Reading a nanobody interface with a sterol carrier protein

The starting design is a nanobody that lies against its target with one framework face and parts of all three CDR loops. The target is an SCP-2 family sterol carrier protein from Kushneria, possibly a single domain of it.

Target sequence: MVDTAPLIAKLHERFDAEAAAGVQETLQLELNEGPRYFVVIDDGTLNVQEGVHDAPSVTLMTDTRTFERLINKELGGMQAVMSGKVRARGDIMLASRLTRLFRRSQDT

Starting binder: EVKLVESGGGLVQPGGSLRLSCAASGSISSFLFIGWYRQTPGKQRDLVADITRDGDTEYGDSVKGRFTISRDNTKNTVYLQMNSLKPEDTAVYYCYGAISPKKQYWGQGTQVTVSS

The predicted pose of the binder on its target:
């Protein structure tokens, strides 16, 4: 049983507010276990809510292990989609652009 | 059919440097992204670095600041400059790239061993 709370905390840690300036998008995250989340990015701010959004810009479907590897920079976002470890409903290029907003490292 | 061929692996002392090359038989400008993964026995292939068509780069946390990915479109080659090598960097390094979901390519891998 995977606790998803640490994964959500890492999303906040990785978020690059400067890169997200002017971005207004909603990402629905469907994990194979644990709660569902939606991620709202609004002009440099990040809000992650438990639940299902009515009209997300894109939906990502994956398992918690794959999501953890993405957050930990062990797996590239485009490789994950191409290999079928992540599926997307909606614009796959939008999904790729959104993942670029979570690239902040300790040494920014 | 596109092929990716790695070279430049070998044995090096801790603190040393190596430069890996990944040569493509076709144009690398057609790849959405291309880069490097590495694998130790019993573990999954982990991101080392990749570079997009637009030149945007991404690095794994453990190599950022020490490794640099670059490409030369005229030589259809992607390079990985590895500096300040550690025993933990010992792995098989694979070149990987994709033109589309149906056109994904892995190289055969090159061994890098960092040992005193």
């Amino acid at each position: 049983m995977v606790d998803t709370a640490p994964l959500i905390a890492k999303l906040h840690e990785r978020f690059d507010a400067e890169a997200a300036a002017g971005v207004q998008e909603t990402l629905q995250l469907e994990l194979n276990e644990g709660p569902r989340y939606f991620v709202v990015i609004d002009d440099g701010t990040l809000n992650v809510q438990e639940g299902v959004h009515d009209a997300p810009s894109v939906t990502l479907m994956t398992d918690t292990r794959t999501f953890e590897r993405l957050i930990n920079k062990e797996l590239g976002g485009m490789q994950a989609v191409m290999s079928g470890k992540v599926r997307a409903r909606g614009d796959i290029m939008l999904a790729s652009r959104l993942t670029r907003l979570f690239r902040r490292s300790q040494d920014t | 059919e596109v092929k990716l061929v790695e070279s430049g692996g070998g044995l090096v002392q801790p603190g040393g440097s190596l430069r890996l090359s990944c040569a493509a038989s076709g144009s690398i400008s057609s790849f959405l992204f291309i880069g490097w993964y590495r694998q130790t026995p019993g573990k999954q292939r982990d991101l080392v670095a990749d570079i997009t068509r637009d030149g945007d780069t991404e690095y794994g946390d453990s190599v950022k600041g020490r490794f640099t990915i670059s490409r030369d479109n005229t030589k259809n080659t992607v390079y990985l400059q590895m500096n300040s090598l550690k025993p933990e960097d010992t792995a098989v390094y694979y070149c990987y790239g994709a033109i589309s979901p149906k056109k994904q390519y892995w190289g055969q891998g090159t061994q890098v061993t960092v040992s005193s």

Residues are numbered sequentially along each chain, not by an antibody scheme. Every structure and binding effect described here is predicted by computation, not measured.

The binder's L32 and F33 in CDR1, with A98, P101 and Q104 in CDR3, gather around M82 on a target helix. Binder F33 also reaches that helix's M78 and Q79, while Y96 rests on Q79. Framework Y37 and L47 hold the target's K73 to G76 loop. Elsewhere, salt bridges join binder D46 to target R69, D56 to R100 and R103, E58 to K73, and D61 to R14.

Each mutant is compared with the incumbent, the best design so far, which at first is the starting design. Substitutions always refer to the binder.

Y59E/S100R pushes predicted binding sharply downward. In the incumbent, Y59 in CDR2 only grazes target K73, and S100 in CDR3 grazes target M82. The mutant cannot be placed reliably, so its contacts are unknown. Such slight original contacts do little to explain so large a loss.

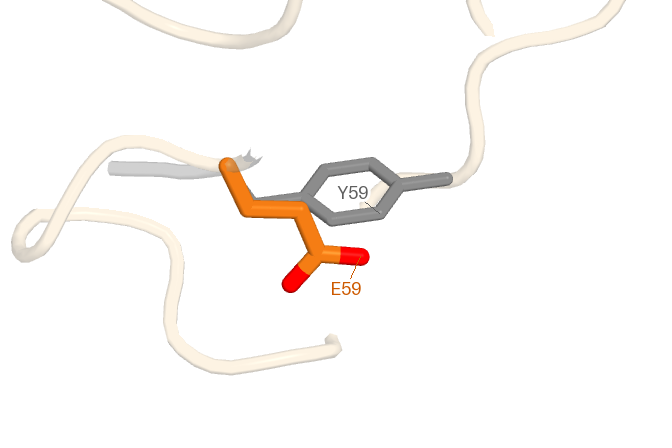
Y59E laid onto the incumbent's pose, with no target residue near enough to draw; close-ups show old side chains in gray, new ones in orange and target residues in blue. Throughout, dashed lines are the polar contacts of just the one model drawn; a bond that most other predictions lack is treated as absent in the text.

When Y96L/P101M is applied, predicted binding weakens greatly, and no dependable pose emerges. Leucine removes the aromatic ring lying against target Q79, and methionine replaces the rigid proline beside target M82. Both are hydrophobic, so the loss may concern the shape of CDR3.

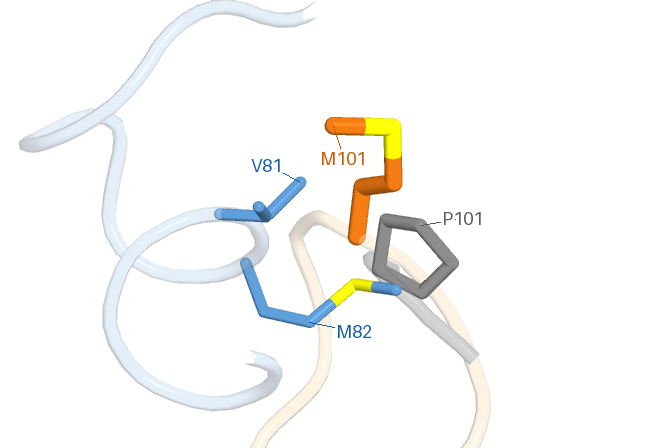
P101M with target V81 and M82.

Carrying E58Y/Y96L, the binder is predicted to be badly impaired relative to the incumbent, and its placement is uncertain. Tyrosine cannot make E58's salt bridge with target K73, and the ring against target Q79 is gone again. Y96L is common to two poor mutants, which makes it suspect, but it is never tested alone.

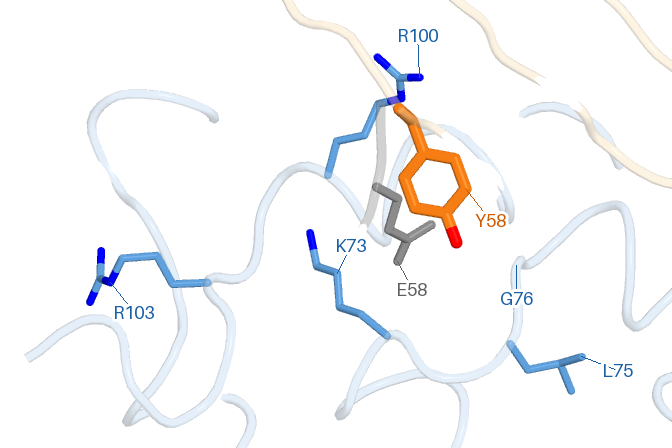
E58Y with target K73, L75, G76, R100 and R103.

F33Y/D56Q drives computed binding far down, leaving no trustworthy pose. Tyrosine adds a hydroxyl to a ring that sits against target M78, Q79 and M82. Glutamine removes the charge that paired D56 with target R100 and R103. Either change could be costly.

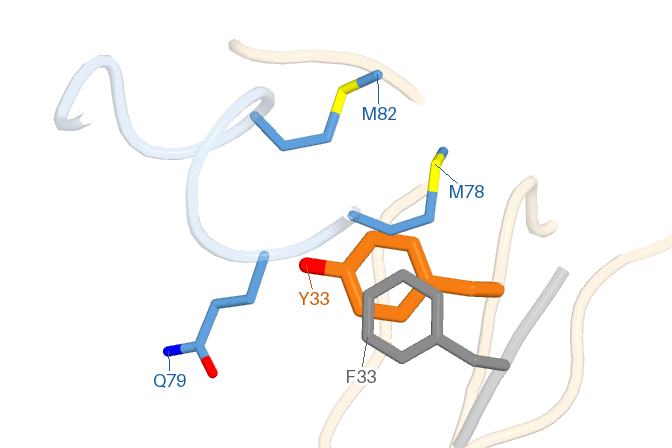
F33Y with target M78, Q79 and M82.

With E58R/Y59G, the hold on the target should weaken severely. The pose is unresolved, but arginine would put a positive charge where E58 attracted target K73. Glycine gives up only a glancing touch on that lysine, though it may also loosen the binder's strand.

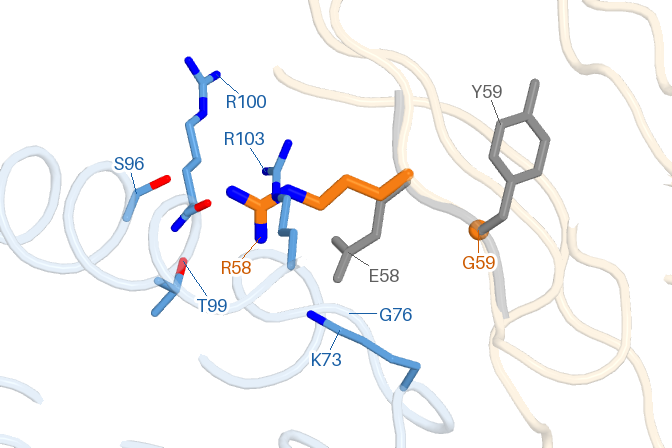
E58R/Y59G laid onto the incumbent's pose, with target K73, G76, S96, T99, R100 and R103.

Carrying L32Y/P101I, the binder is expected to bind less well than the incumbent. Both original residues lean on target M82, and both replacements are larger. Crowding around that methionine is plausible, although there is no reliable pose to confirm it.

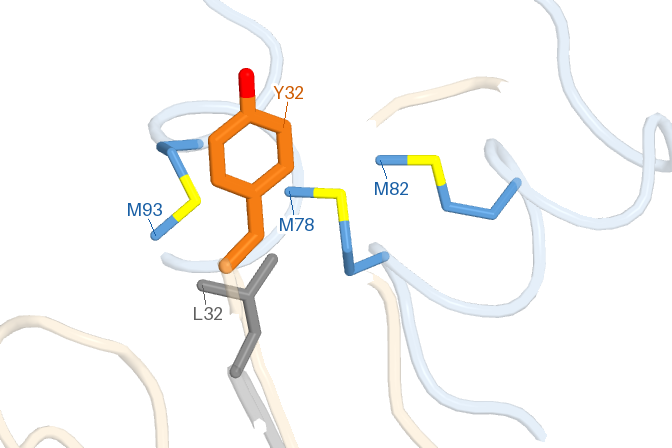
L32Y with target M78, M82 and M93.

F33Y/D56P lowers predicted binding and leaves the placement unsettled. The hydroxyl returns beside the target's M78 to M82 stretch, while proline removes the charge facing target R100 and R103 and constrains the CDR2 backbone. The loss is milder than with F33Y/D56Q, for reasons the contacts do not reveal.

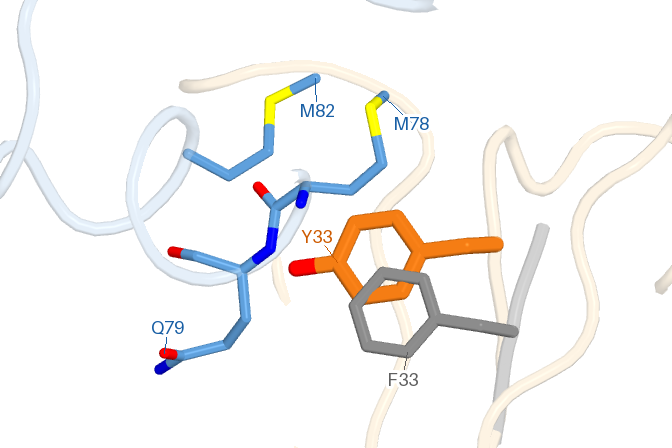
F33Y with target M78, Q79 and M82.

When L32W/Q104R is applied, modelled binding weakens dramatically, with no credible pose. Tryptophan is much bulkier than the leucine against target M82. Arginine replaces a glutamine that both touches M82 and hydrogen bonds to its backbone. This may be another sign that room is limited there.

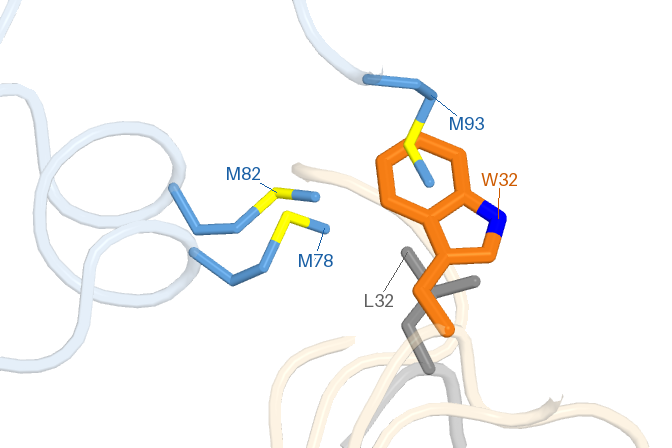
L32W with target M78, M82 and M93.

Carrying F33L/Y96F, the binder falls far below the incumbent in predicted binding and cannot be confidently positioned. These substitutions look conservative: leucine stays hydrophobic beside the target methionines, and phenylalanine keeps the ring against target Q79. However, both original residues touch Q79, so the new shape at 33 or the missing hydroxyl at 96 could disturb a shared fit.

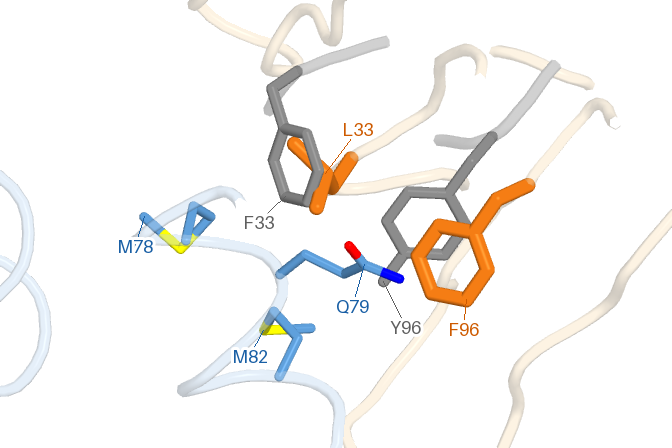
F33L/Y96F with target M78, Q79 and M82.

F33H/A98L sends predicted binding steeply downward, again without a usable pose. Histidine brings a polar ring to target M78 and M82, and leucine needs more space than the alanine lying against M82. Polarity, crowding or both may be responsible.

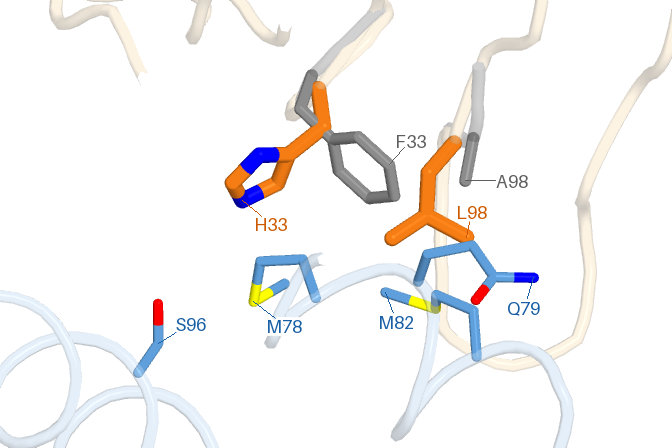
F33H/A98L laid onto the incumbent's pose, with target M78, Q79, M82 and S96.

When T52S/R53I is applied, predicted binding stays about the same. Neither CDR2 position touches the target consistently, before or after, which probably explains the tolerance. The starting design remains the incumbent.

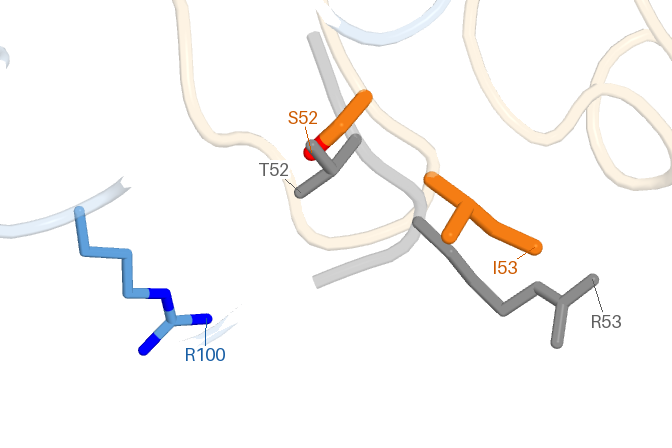
T52S/R53I with target R100.

Carrying Y96G/P101A, the binder is predicted to be weaker than the incumbent, and its pose is in doubt. Glycine removes the side chain against target Q79, and alanine offers target M82 less surface than proline. Shrinking these residues together thus fails to help, perhaps because CDR3 loses both contact and stiffness.

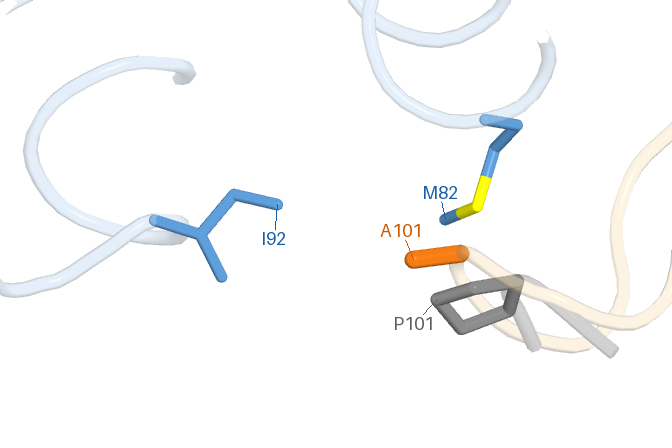
P101A laid onto the incumbent's pose, with target M82 and I92.

T52I/R53L pushes predicted binding upward, and this mutant becomes the incumbent. Where T52 had no lasting contact, I52 brushes target M78, S96 and R100. L53 still has no steady partner, and binder Y37 loses its contact with target L75. Since T52S/R53I also removed the arginine without benefit, the added nonpolar surface at 52 is the likelier contributor, though no mutant isolates it.

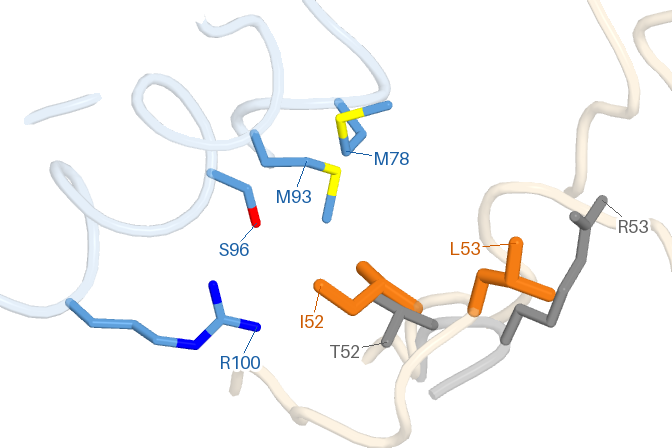
T52I/R53L with target M78, M93, S96 and R100, the old binder laid onto the new pose.

When E58R/P101E is applied to this new incumbent, binding is expected to weaken greatly, and the pose becomes unreliable. Here E58 only skims target G76 and G77, so a broken salt bridge is not the obvious cause. Arginine may simply suit this basic surface poorly, while glutamate puts a charge in place of the proline against hydrophobic target M82.

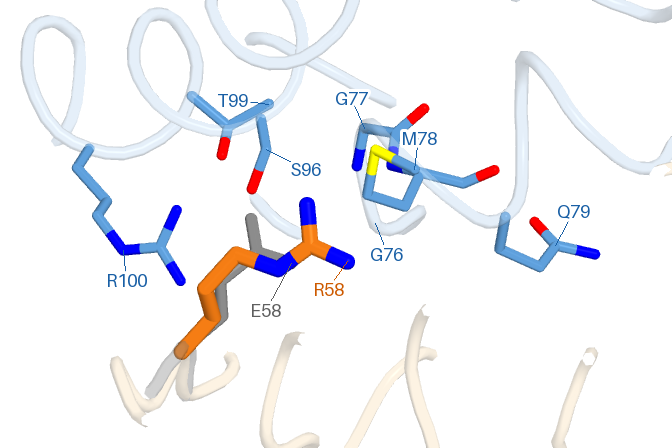
E58R laid onto the incumbent's pose, with target G76, G77, M78, Q79, S96, T99 and R100.

Carrying D56N/S100T, the binder is heavily impaired in computed binding and has no convincing placement. Asparagine keeps the size of D56, which rests against target R100, but drops its charge. Threonine adds a methyl group where S100 just reaches target M82. Lost attraction to the arginine would fit the other mutants at 56, but the threonine cannot be excluded.

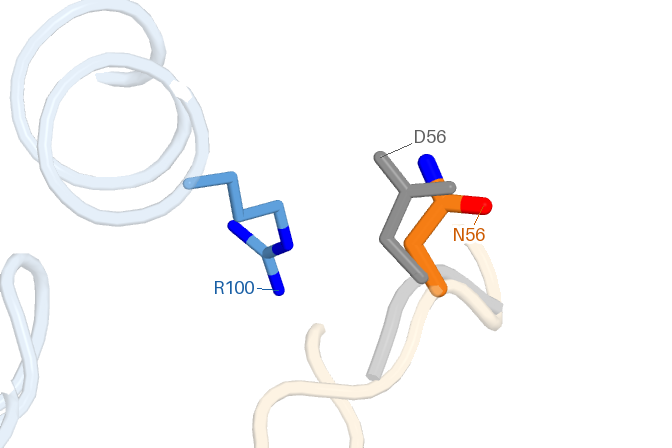
D56N laid onto the incumbent's pose, with target R100.

F33V/I99K pushes predicted binding strongly upward, and the mutant takes over as incumbent. V33 keeps the contact with target M78 but gives up Q79 and M82. Position 99 in CDR3 has no steady target contact as either residue. The gains appear elsewhere: binder L47 meets target G76, D50 forms a salt bridge with target R100, and the D56 backbone hydrogen bonds to that arginine. Valine, smaller than the tyrosine, leucine and histidine tried at 33, may let the binder settle differently, but its effect cannot be separated from that of K99.

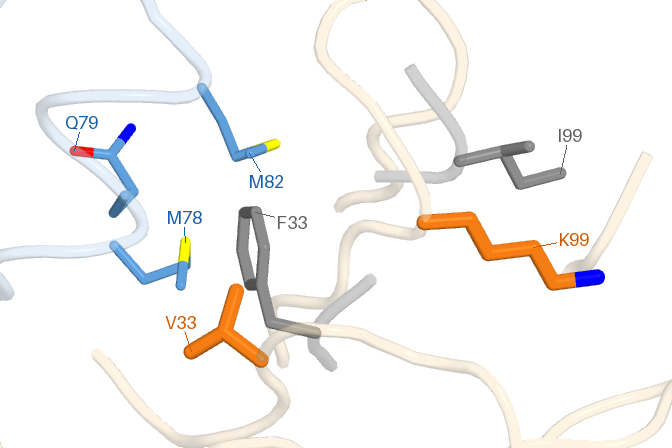
F33V/I99K with target M78, Q79 and M82.

The best design overall therefore carries F33V/T52I/R53L/I99K. It is predicted to bind far better than the start, with moderate confidence in the modelled interface.

Final binder: EVKLVESGGGLVQPGGSLRLSCAASGSISSFLVIGWYRQTPGKQRDLVADIILDGDTEYGDSVKGRFTISRDNTKNTVYLQMNSLKPEDTAVYYCYGAKSPKKQYWGQGTQVTVSS

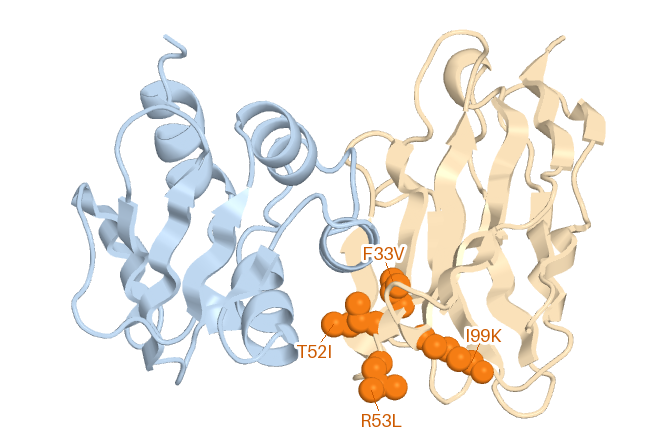
The final complex, with the target in pale blue, the binder in pale orange and the side chains that differ from the start as orange spheres.

The predictions favor a binder that answers this target's basic residues with acids. In the final model, binder D50, D56 and E58 converge on target R100, E58 also pairs with K73, D46 with R69, and D61 with R14. Framework Y37 and L47 hydrogen bond to the backbone of the target's K73 to G76 loop.

Around the target methionines, the predictions favor modest, mostly nonpolar side chains: binder V33 and L32 against M78, L53 against M93, and L32, A98 and P101 against M82. Binder I52 lies along target R100, Y96 covers Q79, and Q104 bonds to the M82 backbone.

They disfavor added bulk or charge around target M82, polar rings at binder position 33, loss of the acids at 56 and 58, and replacement of Y96 or P101. Because every mutant pairs two substitutions, these preferences are inferences from recurring patterns rather than verdicts on single residues.